# Side-chain chemistry at an antibody interface with a bacterial HNH endonuclease

The site on this bacterial HNH endonuclease posed a problem of mixed chemistry. Its helices presented aliphatic side chains among acidic and basic ones, next to an N-terminal loop, so an antibody Fv had to cover nonpolar surface while accommodating nearby charges. All structures and binding outcomes described here were predicted, with no experimental affinity measurements behind them.

Target sequence: MSCYSEDQIVLVVLEIIKDQPGIRTSELIDEARRIMKPSGEDLEILDNRNDDKFSQKVRNIKSHDTIESLVRTEGERNRRWYLK

Starting Fv: VH: EVQLVESGGGLVQPDGSLRLSCAVSGYTFGILDLLNWIRQTPGKGLEWVASVSNRVYRGYNPSVKGRITISRDGSKNTFYLQMNSLRAEDTAVYYCAKRSFIDATLFKVVWGQGTLVTVSS VL: DIQLTQSPSSLSASVGDRVTITCRASKSIIDSSHNFLNWYQQKPGRAPKLLIYAASNLESGVPSRFSGSGSGTDFTLTISSLQPEDFATYYCQQNLGLRLTFGQGTKVEIK

Co-folded model of the target and the binder:
């Protein structure tokens, strides 16, 4: 089973940002996918078949309380992520 | 076999400080792991105190925020709970407990044996 | 935080009895098709022992007389035929988020 919660994704994302400050959202998703290797429901294609559920979960963590506390982002699209 | 051993408990005066240790063996702590401190009193039962991830995340129960700091000894498998300004209500058995999100048992929590902290005037 | 309320707080039972303990979460603890609810047994002076994980999965080495059921916010631990070694305190615990919370416990005593 590899269907992950947002909290599990938050832990991995924080490690990625620490190693790669300024990583863009698209690259962050790719790195999280490489590490977590999602399957099952996380691979379901969403929103016009351009994205999957896992990618949407990674983007959704921007509003997670822990991310808001520890992370800042810069830019308008495909934002860069930094630890505060 | 994963083992967690707490140490550092004992008797301490109110407003005193104490540092608890948790040694993790049989497992290399990594980016998908979370180390937790959980305490237990007869009146309040089991209460989550704090958590620490591999390098970045630290979480605290609001009841102890500002008085308790959780940390890890560099990249080693030893974790600490620094407790300051101790109060009578902090008297409890303190357990360290590990969560892991990388295997098929991702829901499991592995517990240590506990260490007793007594705050007595 | 997600609050867990167990019922009853204590019960008295005899060997051979069927025992049910309930745990109610203040909000749903389902994510990604899984219920993030564990059940523990604790005897005096010992750390909690895992019985059931993800609401209904029996931990290795735990007797089959223990079972878990429920989904969302309402969960049940059942002991189908109580044995002398089952007199203990039982806790539910959620781990949906990064912060763990526990039920207040249910003490099962010999009648």
């Amino acid at each position: 089973m590899s269907c992950y919660s947002e909290d599990q994704i938050v832990l991995v994302v924080l490690e990625i940002i620490k190693d790669q400050p300024g990583i863009r959202t698209s690259e962050l998703i790719d790195e999280a996918r490489r590490i977590m290797k999602p399957s099952g429901e996380d691979l379901e294609i969403l929103d016009n078949r351009n994205d999957d559920k896992f990618s949407q979960k990674v983007r959704n963590i921007k509003s997670h309380d822990t991310i808001e506390s520890l992370v800042r982002t810069e830019g308008e699209r495909n934002r860069r992520w930094y630890l505060k | 076999e994963v083992q967690l051993v707490e140490s550092g408990g004992g008797l301490v005066q109110p407003d005193g400080s104490l540092r608890l240790s948790c040694a993790v063996s049989g497992y290399t702590f990594g980016i998908l792991d979370l180390l937790n401190w959980i305490r237990q009193t007869p009146g309040k039962g089991l209460e989550w105190v704090a958590s620490v991830s591999n390098r970045v995340y630290r979480g605290y129960n609001p009841s102890v925020k500002g008085r308790i700091t959780i940390s890890r000894d560099g990249s080693k498998n030893t974790f600490y709970l620094q407790m300051n300004s101790l109060r009578a209500e902090d008297t409890a058995v303190y357990y360290c407990a590990k969560r892991s999100f990388i295997d098929a048992t991702l829901f499991k929590v592995v517990w240590g044996q506990g260490t007793l902290v007594t705050v007595s005037s | 935080d997600i609050q867990l309320t167990q019922s009853p707080s204590s019960l008295s039972a005899s060997v051979g009895d069927r025992v049910t303990i309930t745990c109610r979460a203040s909000k749903s603890i389902i994510d990604s098709s899984h219920n993030f609810l564990n059940w523990y047994q604790q005897k005096p002076g010992r750390a909690p022992k895992l019985l059931i994980y993800a609401a209904s999965n029996l931990e290795s080495g735990v007797p089959s007389r223990f079972s878990g059921s429920g989904s969302g916010t309402d969960f049940t631990l059942t002991i189908s035929s109580l044995q002398p070694e089952d007199f203990a305190t039982y806790y539910c615990q959620q781990n949906l988020g990064l912060r763990l919370t526990f039920g207040q416990g249910t003490k099962v005593e010999i009648k």

Antibody residues are marked HC (heavy chain) or LC (light chain) and numbered sequentially along each chain, and unmarked residues belong to the target. Each design was compared with the parent sequence, meaning the best one found up to that point.

1. The first design combined HC Arg55Met + LC Asp31Leu + LC Ser32Pro + LC Leu98Asp. HC Arg55 had formed salt bridges with Glu15 and Asp19. LC Asp31 had touched Ser5, LC Ser32 had hydrogen-bonded to Lys57, and LC Leu98 had rested against Asp7 and Leu11. The modelled interaction became far weaker, and no reliable binding mode emerged. Losing the salt bridges and placing a carboxylate near Asp7 were both plausible causes.

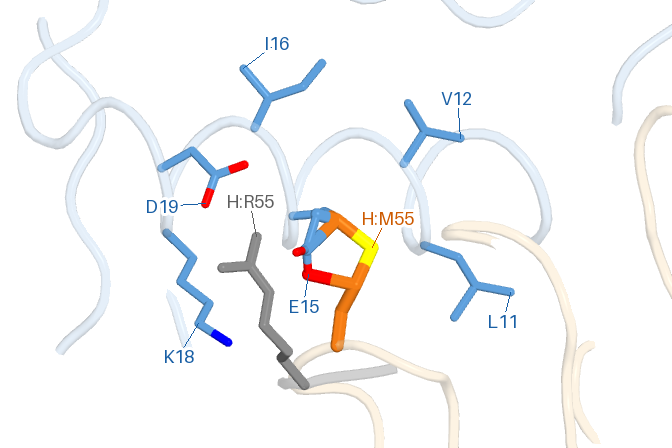
HC Arg55Met near Glu15, Lys18 and Asp19, with the old side chain gray, the new one orange and target residues blue. These views use one predicted model apiece and draw its polar contacts as dashes; the text goes by what most predictions agree on, which may be fewer bonds.

2. HC Asn54Asp + HC Phe101Trp replaced a hydrogen-bond partner of Glu15 and a ring lying against Gln8 and Leu11. Predicted binding was essentially unchanged. HC Trp101 contacted Tyr4 and Gln8, while HC Asp54 brought like charge close to Glu15. New hydrogen bonds to Glu15 from HC Ser53 and the HC Val56 backbone may have offset that repulsion.

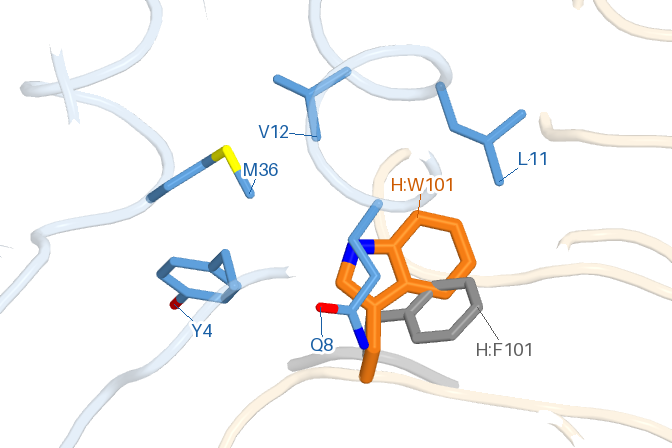
HC Phe101Trp with Tyr4, Gln8, Leu11 and Val12.

3. In HC Ile31His + HC Arg55Glu, the isoleucine had contacted Glu15 and Ile35, and the arginine had paired with Glu15 and Asp19. This design underperformed severely in silico and could not be placed with confidence. Charge reversal beside the acidic pair was the likeliest explanation, although the histidine may have contributed.

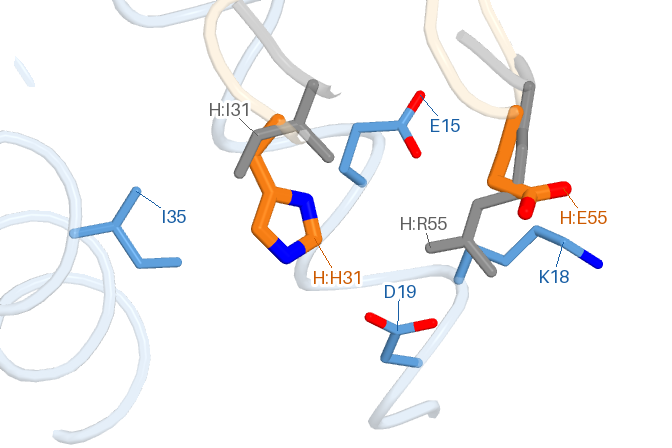
HC Arg55Glu and HC Ile31His with Glu15, Lys18, Asp19 and Ile35.

4. HC Phe101Trp + LC Ser33Gly altered the ring beside Gln8 and Leu11 and removed a hydroxyl bonded to Glu41. The design performed about as well as the parent sequence in silico. HC Trp101 contacted Gln8, LC Gly33 only grazed Glu41, and LC His34 left Met1. The Glu41 hydrogen bond appeared dispensable, at least alongside the tryptophan.

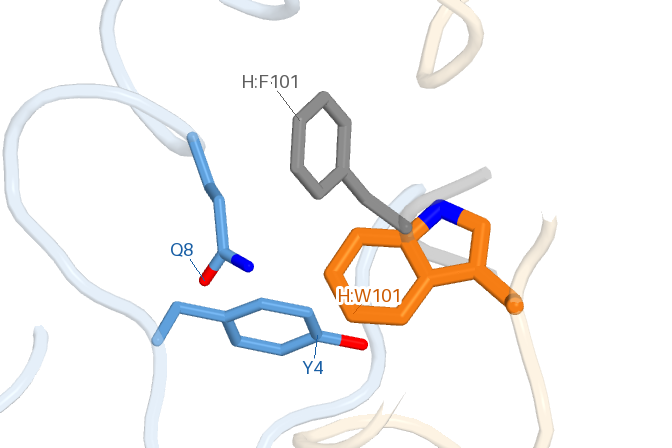
HC Phe101Trp near Tyr4 and Gln8, with the old binder superimposed on the new pose.

5. HC Val56Gln + LC Leu98Thr changed a valine nestled against Leu14, Lys18 and Leu83 and the leucine covering Asp7 and Leu11. A much weaker modelled interaction resulted, with no dependable pose. Both substitutions put polar groups against leucine surfaces, probably sacrificing hydrophobic burial, but their effects could not be separated.

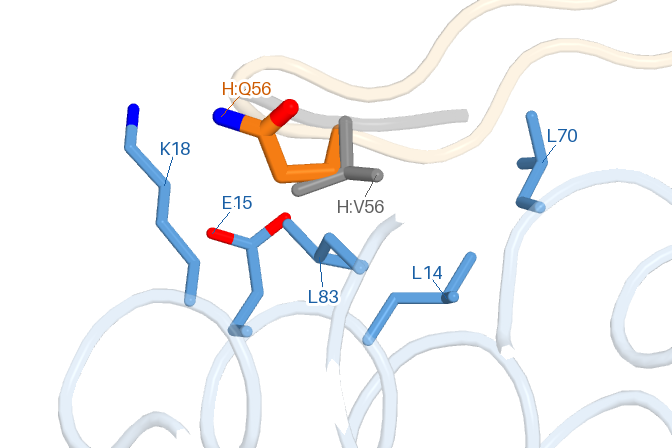
HC Val56Gln with Leu14, Glu15, Lys18 and Leu83.

6. The next design carried HC Ser53Ile + LC His34Phe + LC Gly97Lys + LC Leu98Lys. HC Ser53 had skimmed Leu11 and Glu15, and LC Gly97 had skimmed Asp7. LC His34 had contacted Met1, and LC Leu98 both Asp7 and Leu11. It greatly underperformed in silico. The pose shifted: HC Ile53 and LC Lys98 met Leu11, HC Leu34 and HC Tyr57 lost it, and HC Asn54 lost its hydrogen bond to Glu15. LC Phe34 and LC Lys97 found no stable partner. Crowding around Leu11 may have displaced the antibody.

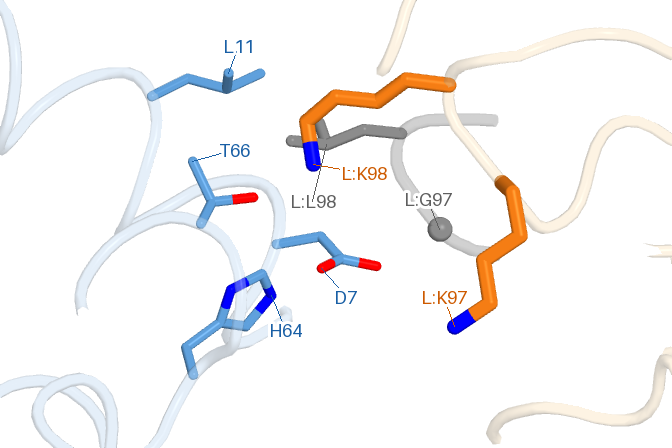
LC Leu98Lys and LC Gly97Lys with Asp7, Leu11, His64 and Thr66.

7. HC Phe101Trp + HC Leu106Gly enlarged the ring next to Gln8 and Leu11 and removed a side chain that had brushed Met1 and Gln8. The modelled interaction grew stronger, and this became the parent sequence. HC Trp101 lay against Tyr4, while HC Gly106 made no lasting contact. HC Leu32 and HC Phe107 gained Gln8, and HC Ile31 gained Val12. Since the tryptophan had brought no net gain in designs 2 and 4, the glycine may have given the loop room to settle, though it was never tested alone.

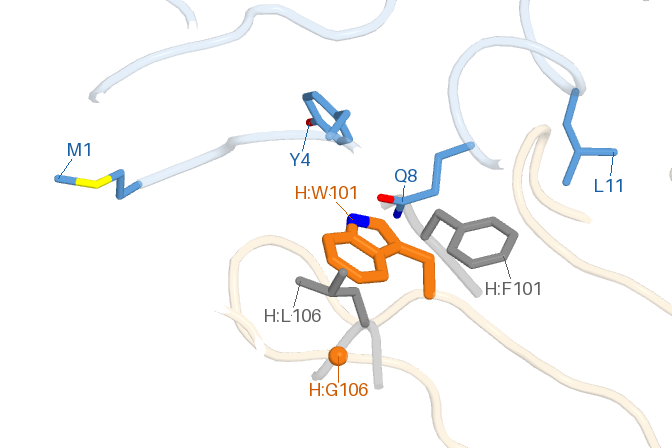
HC Phe101Trp and HC Leu106Gly with Met1, Tyr4, Gln8 and Leu11.

8. With HC Asp103Gly + HC Ala104Pro, the residues replaced had lain loosely near Ser2 and against Met1, respectively. No appreciable change in predicted binding followed. HC Gly103 had no steady partner and HC Pro104 only skimmed Met1, suggesting that this part of the loop contributed little.

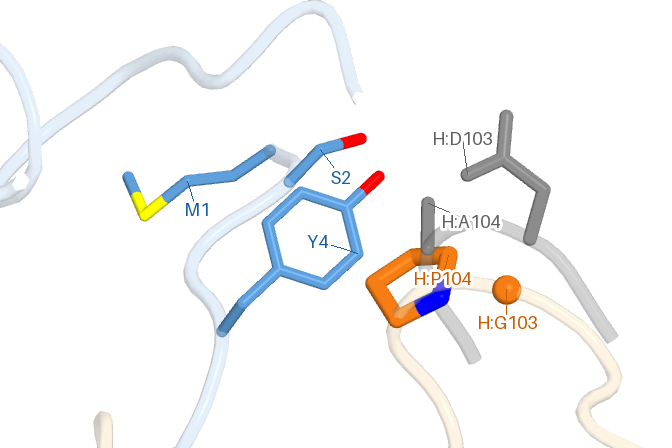
HC Ala104Pro and HC Asp103Gly with Met1, Ser2 and Tyr4.

9. HC Ala104Pro was then joined by LC Asp31Glu + LC Ser32Gly + LC Leu96Lys. HC Ala104 had touched Met1, and LC Asp31 had touched Ser5. LC Ser32 had contacted Cys3 and bonded to Lys57, while LC Leu96 had grazed Ser5 and Asp7. The design outperformed the parent sequence in silico, and all four substitutions were carried forward. LC Glu31 extended along Cys3, Tyr4 and Ser5 and formed a salt bridge with Lys57, whereas the other new residues made only marginal contacts. Glutamate's extra methylene probably supplied the necessary reach, although its effect was not isolated.

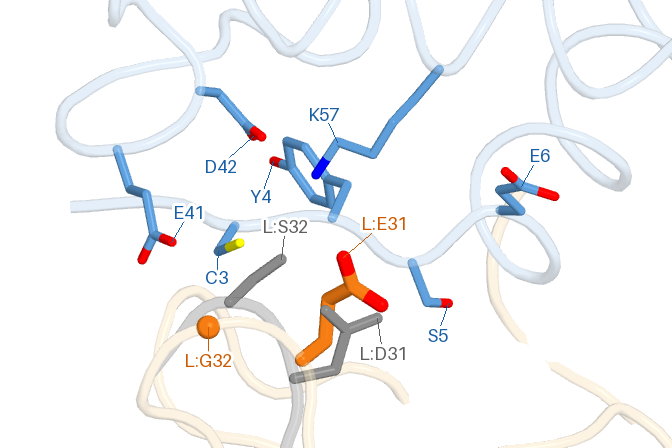
LC Asp31Glu and LC Ser32Gly with Cys3, Tyr4, Ser5, Glu41 and Lys57.

10. HC Tyr57Trp + LC Glu31Trp + LC Gly32Arg + LC Gly97Arg replaced the tyrosine on Leu11 and Thr66, the glutamate paired with Lys57, and glycines lying near Cys3 and Glu41 and near Asp7. The modelled interaction weakened sharply. LC Arg32 and LC Arg97 formed salt bridges with Glu41 and Asp7, but LC Arg32 also approached Lys53 and Lys57. LC Trp31 covered the N-terminal loop without an ion pair, and neither HC Trp57 nor HC Leu34 retained Leu11. Repulsion and these losses apparently outweighed the new bridges.

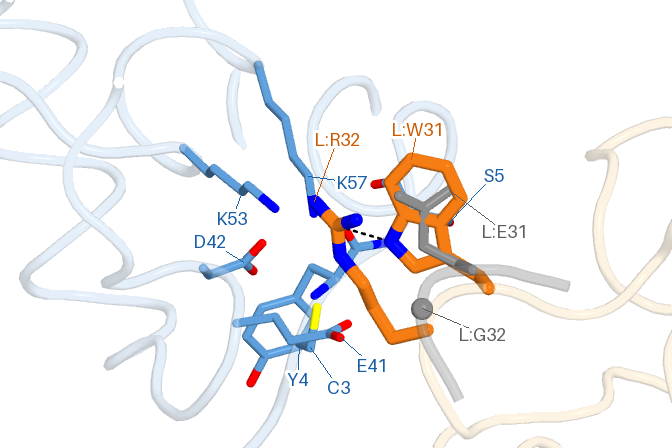
LC Glu31Trp and LC Gly32Arg with Cys3, Tyr4, Glu41, Lys53 and Lys57.

11. In HC Ile31Pro + LC Glu31Asp, the isoleucine had rested on Val12 and Glu15, and the glutamate had spanned Cys3 to Ser5 and reached Lys57. The design underperformed in silico. HC Pro31 kept the isoleucine's partners, but LC Asp31 merely brushed the loop and made no salt bridge. The shorter acid was the more evident cause, though proline could also have strained its backbone.

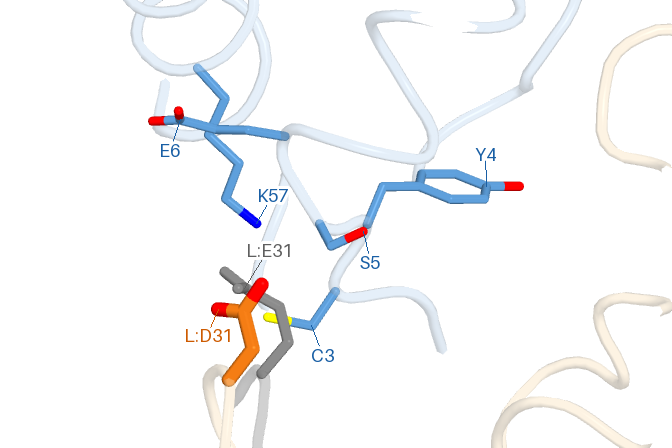
LC Glu31Asp with Cys3, Tyr4, Ser5, Glu6 and Lys57.

12. HC Pro104Ala + HC Phe107Leu + LC Glu31Asp + LC His34Arg altered the Gln8 contact of HC Phe107, the Lys57 bridge of LC Glu31, and the light contacts of HC Pro104 and LC His34 around Met1. Here the modelled interaction was weaker. LC Arg34 bonded to the Met1 backbone, but LC Asp31 held only Cys3, neither new HC residue engaged the target, and HC Trp101 left Tyr4. The result again suggested that aspartate was too short, with reduced aromatic packing another possible cost.

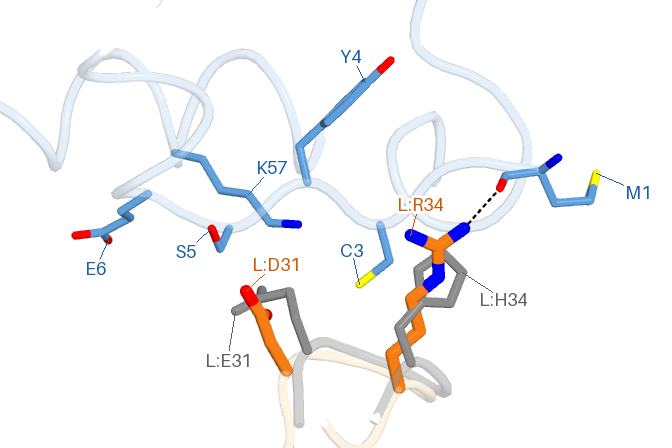
LC Glu31Asp and LC His34Arg with Met1, Cys3, Ser5 and Lys57.

13. HC Leu32Met + HC Asp103Pro exchanged a leucine on Gln8 and Val12 and an aspartate at the fringe of Tyr4. Predicted binding held level. HC Met32 preserved the leucine's contacts and added Tyr4, while HC Pro103 had no persistent contact. Either flexible nonpolar side chain seemed adequate at HC position 32.

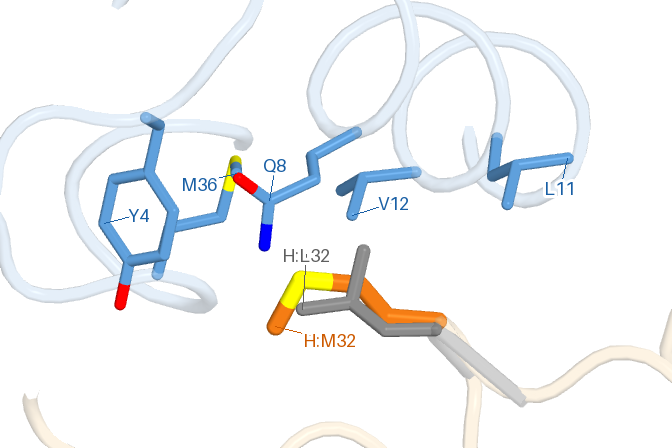
HC Leu32Met with Tyr4, Gln8, Val12 and Met36.

14. HC Trp101Phe + LC Lys96Leu restored two starting residues, replacing the indole on Tyr4 and Gln8 and a lysine loosely near Ser5 and Asp7. Relative to the parent sequence, the design underperformed in silico. HC Phe101 returned to Gln8 and Leu11, and LC Leu96 made a backbone hydrogen bond to Ser5. HC Ile31 lost Val12, and HC Leu32 lost Gln8. Loss of the Tyr4 contact, or of positive charge near Asp7, could have been responsible.

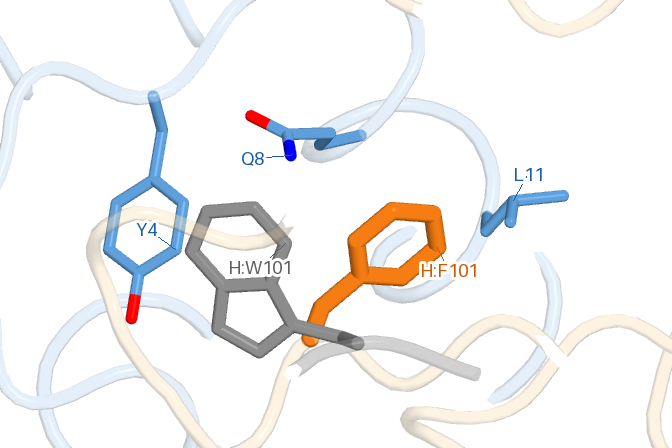
HC Trp101Phe with Tyr4, Gln8 and Leu11.

15. LC His34Tyr + LC Gly97Tyr replaced residues that had only grazed Met1 and Cys3, and Asp7, respectively. The modelled interaction was neither stronger nor weaker. LC Tyr34 settled against Cys3 and LC Tyr97 against Asp7, but HC Ile31 lost Val12, and HC Leu32 and HC Phe107 lost Gln8. The gains and losses may have cancelled.

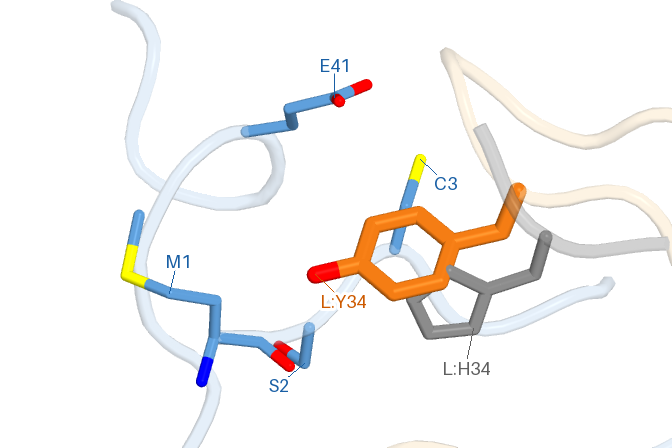
LC His34Tyr with Met1, Ser2, Cys3 and Glu41.

Design 9 was the best overall. It carried HC Phe101Trp + HC Ala104Pro + HC Leu106Gly + LC Asp31Glu + LC Ser32Gly + LC Leu96Lys, had a confidently predicted interface, and far outperformed the starting Fv in silico.

Final Fv: VH: EVQLVESGGGLVQPDGSLRLSCAVSGYTFGILDLLNWIRQTPGKGLEWVASVSNRVYRGYNPSVKGRITISRDGSKNTFYLQMNSLRAEDTAVYYCAKRSWIDPTGFKVVWGQGTLVTVSS VL: DIQLTQSPSSLSASVGDRVTITCRASKSIIEGSHNFLNWYQQKPGRAPKLLIYAASNLESGVPSRFSGSGSGTDFTLTISSLQPEDFATYYCQQNKGLRLTFGQGTKVEIK

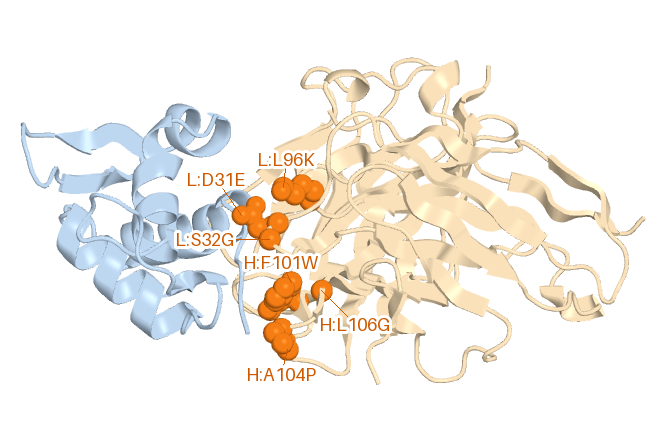
The final complex, with the target pale blue, the binder pale orange and side chains that differ from the start as orange spheres.

The predictions favored a nonpolar centre flanked by matched charges, although these preferences were inferred from combined substitutions. Leu11 was covered by HC Leu34, HC Tyr57 and LC Leu98, Leu14 and Leu83 by HC Val56, and Val12 by HC Ile31 and HC Leu32. Glu15 and Asp19 called for the positive charge of HC Arg55, while Lys57 suited an acid long enough to reach it, LC Glu31. Tyr4 and Gln8 were best served by HC Trp101, accompanied by HC Gly106 and HC Phe107. The models argued against losing the arginine at HC 55, putting polar side chains at HC 56 or LC 98, shortening LC Glu31, or placing positive charge near Lys53 and Lys57, even to gain a salt bridge with Glu41.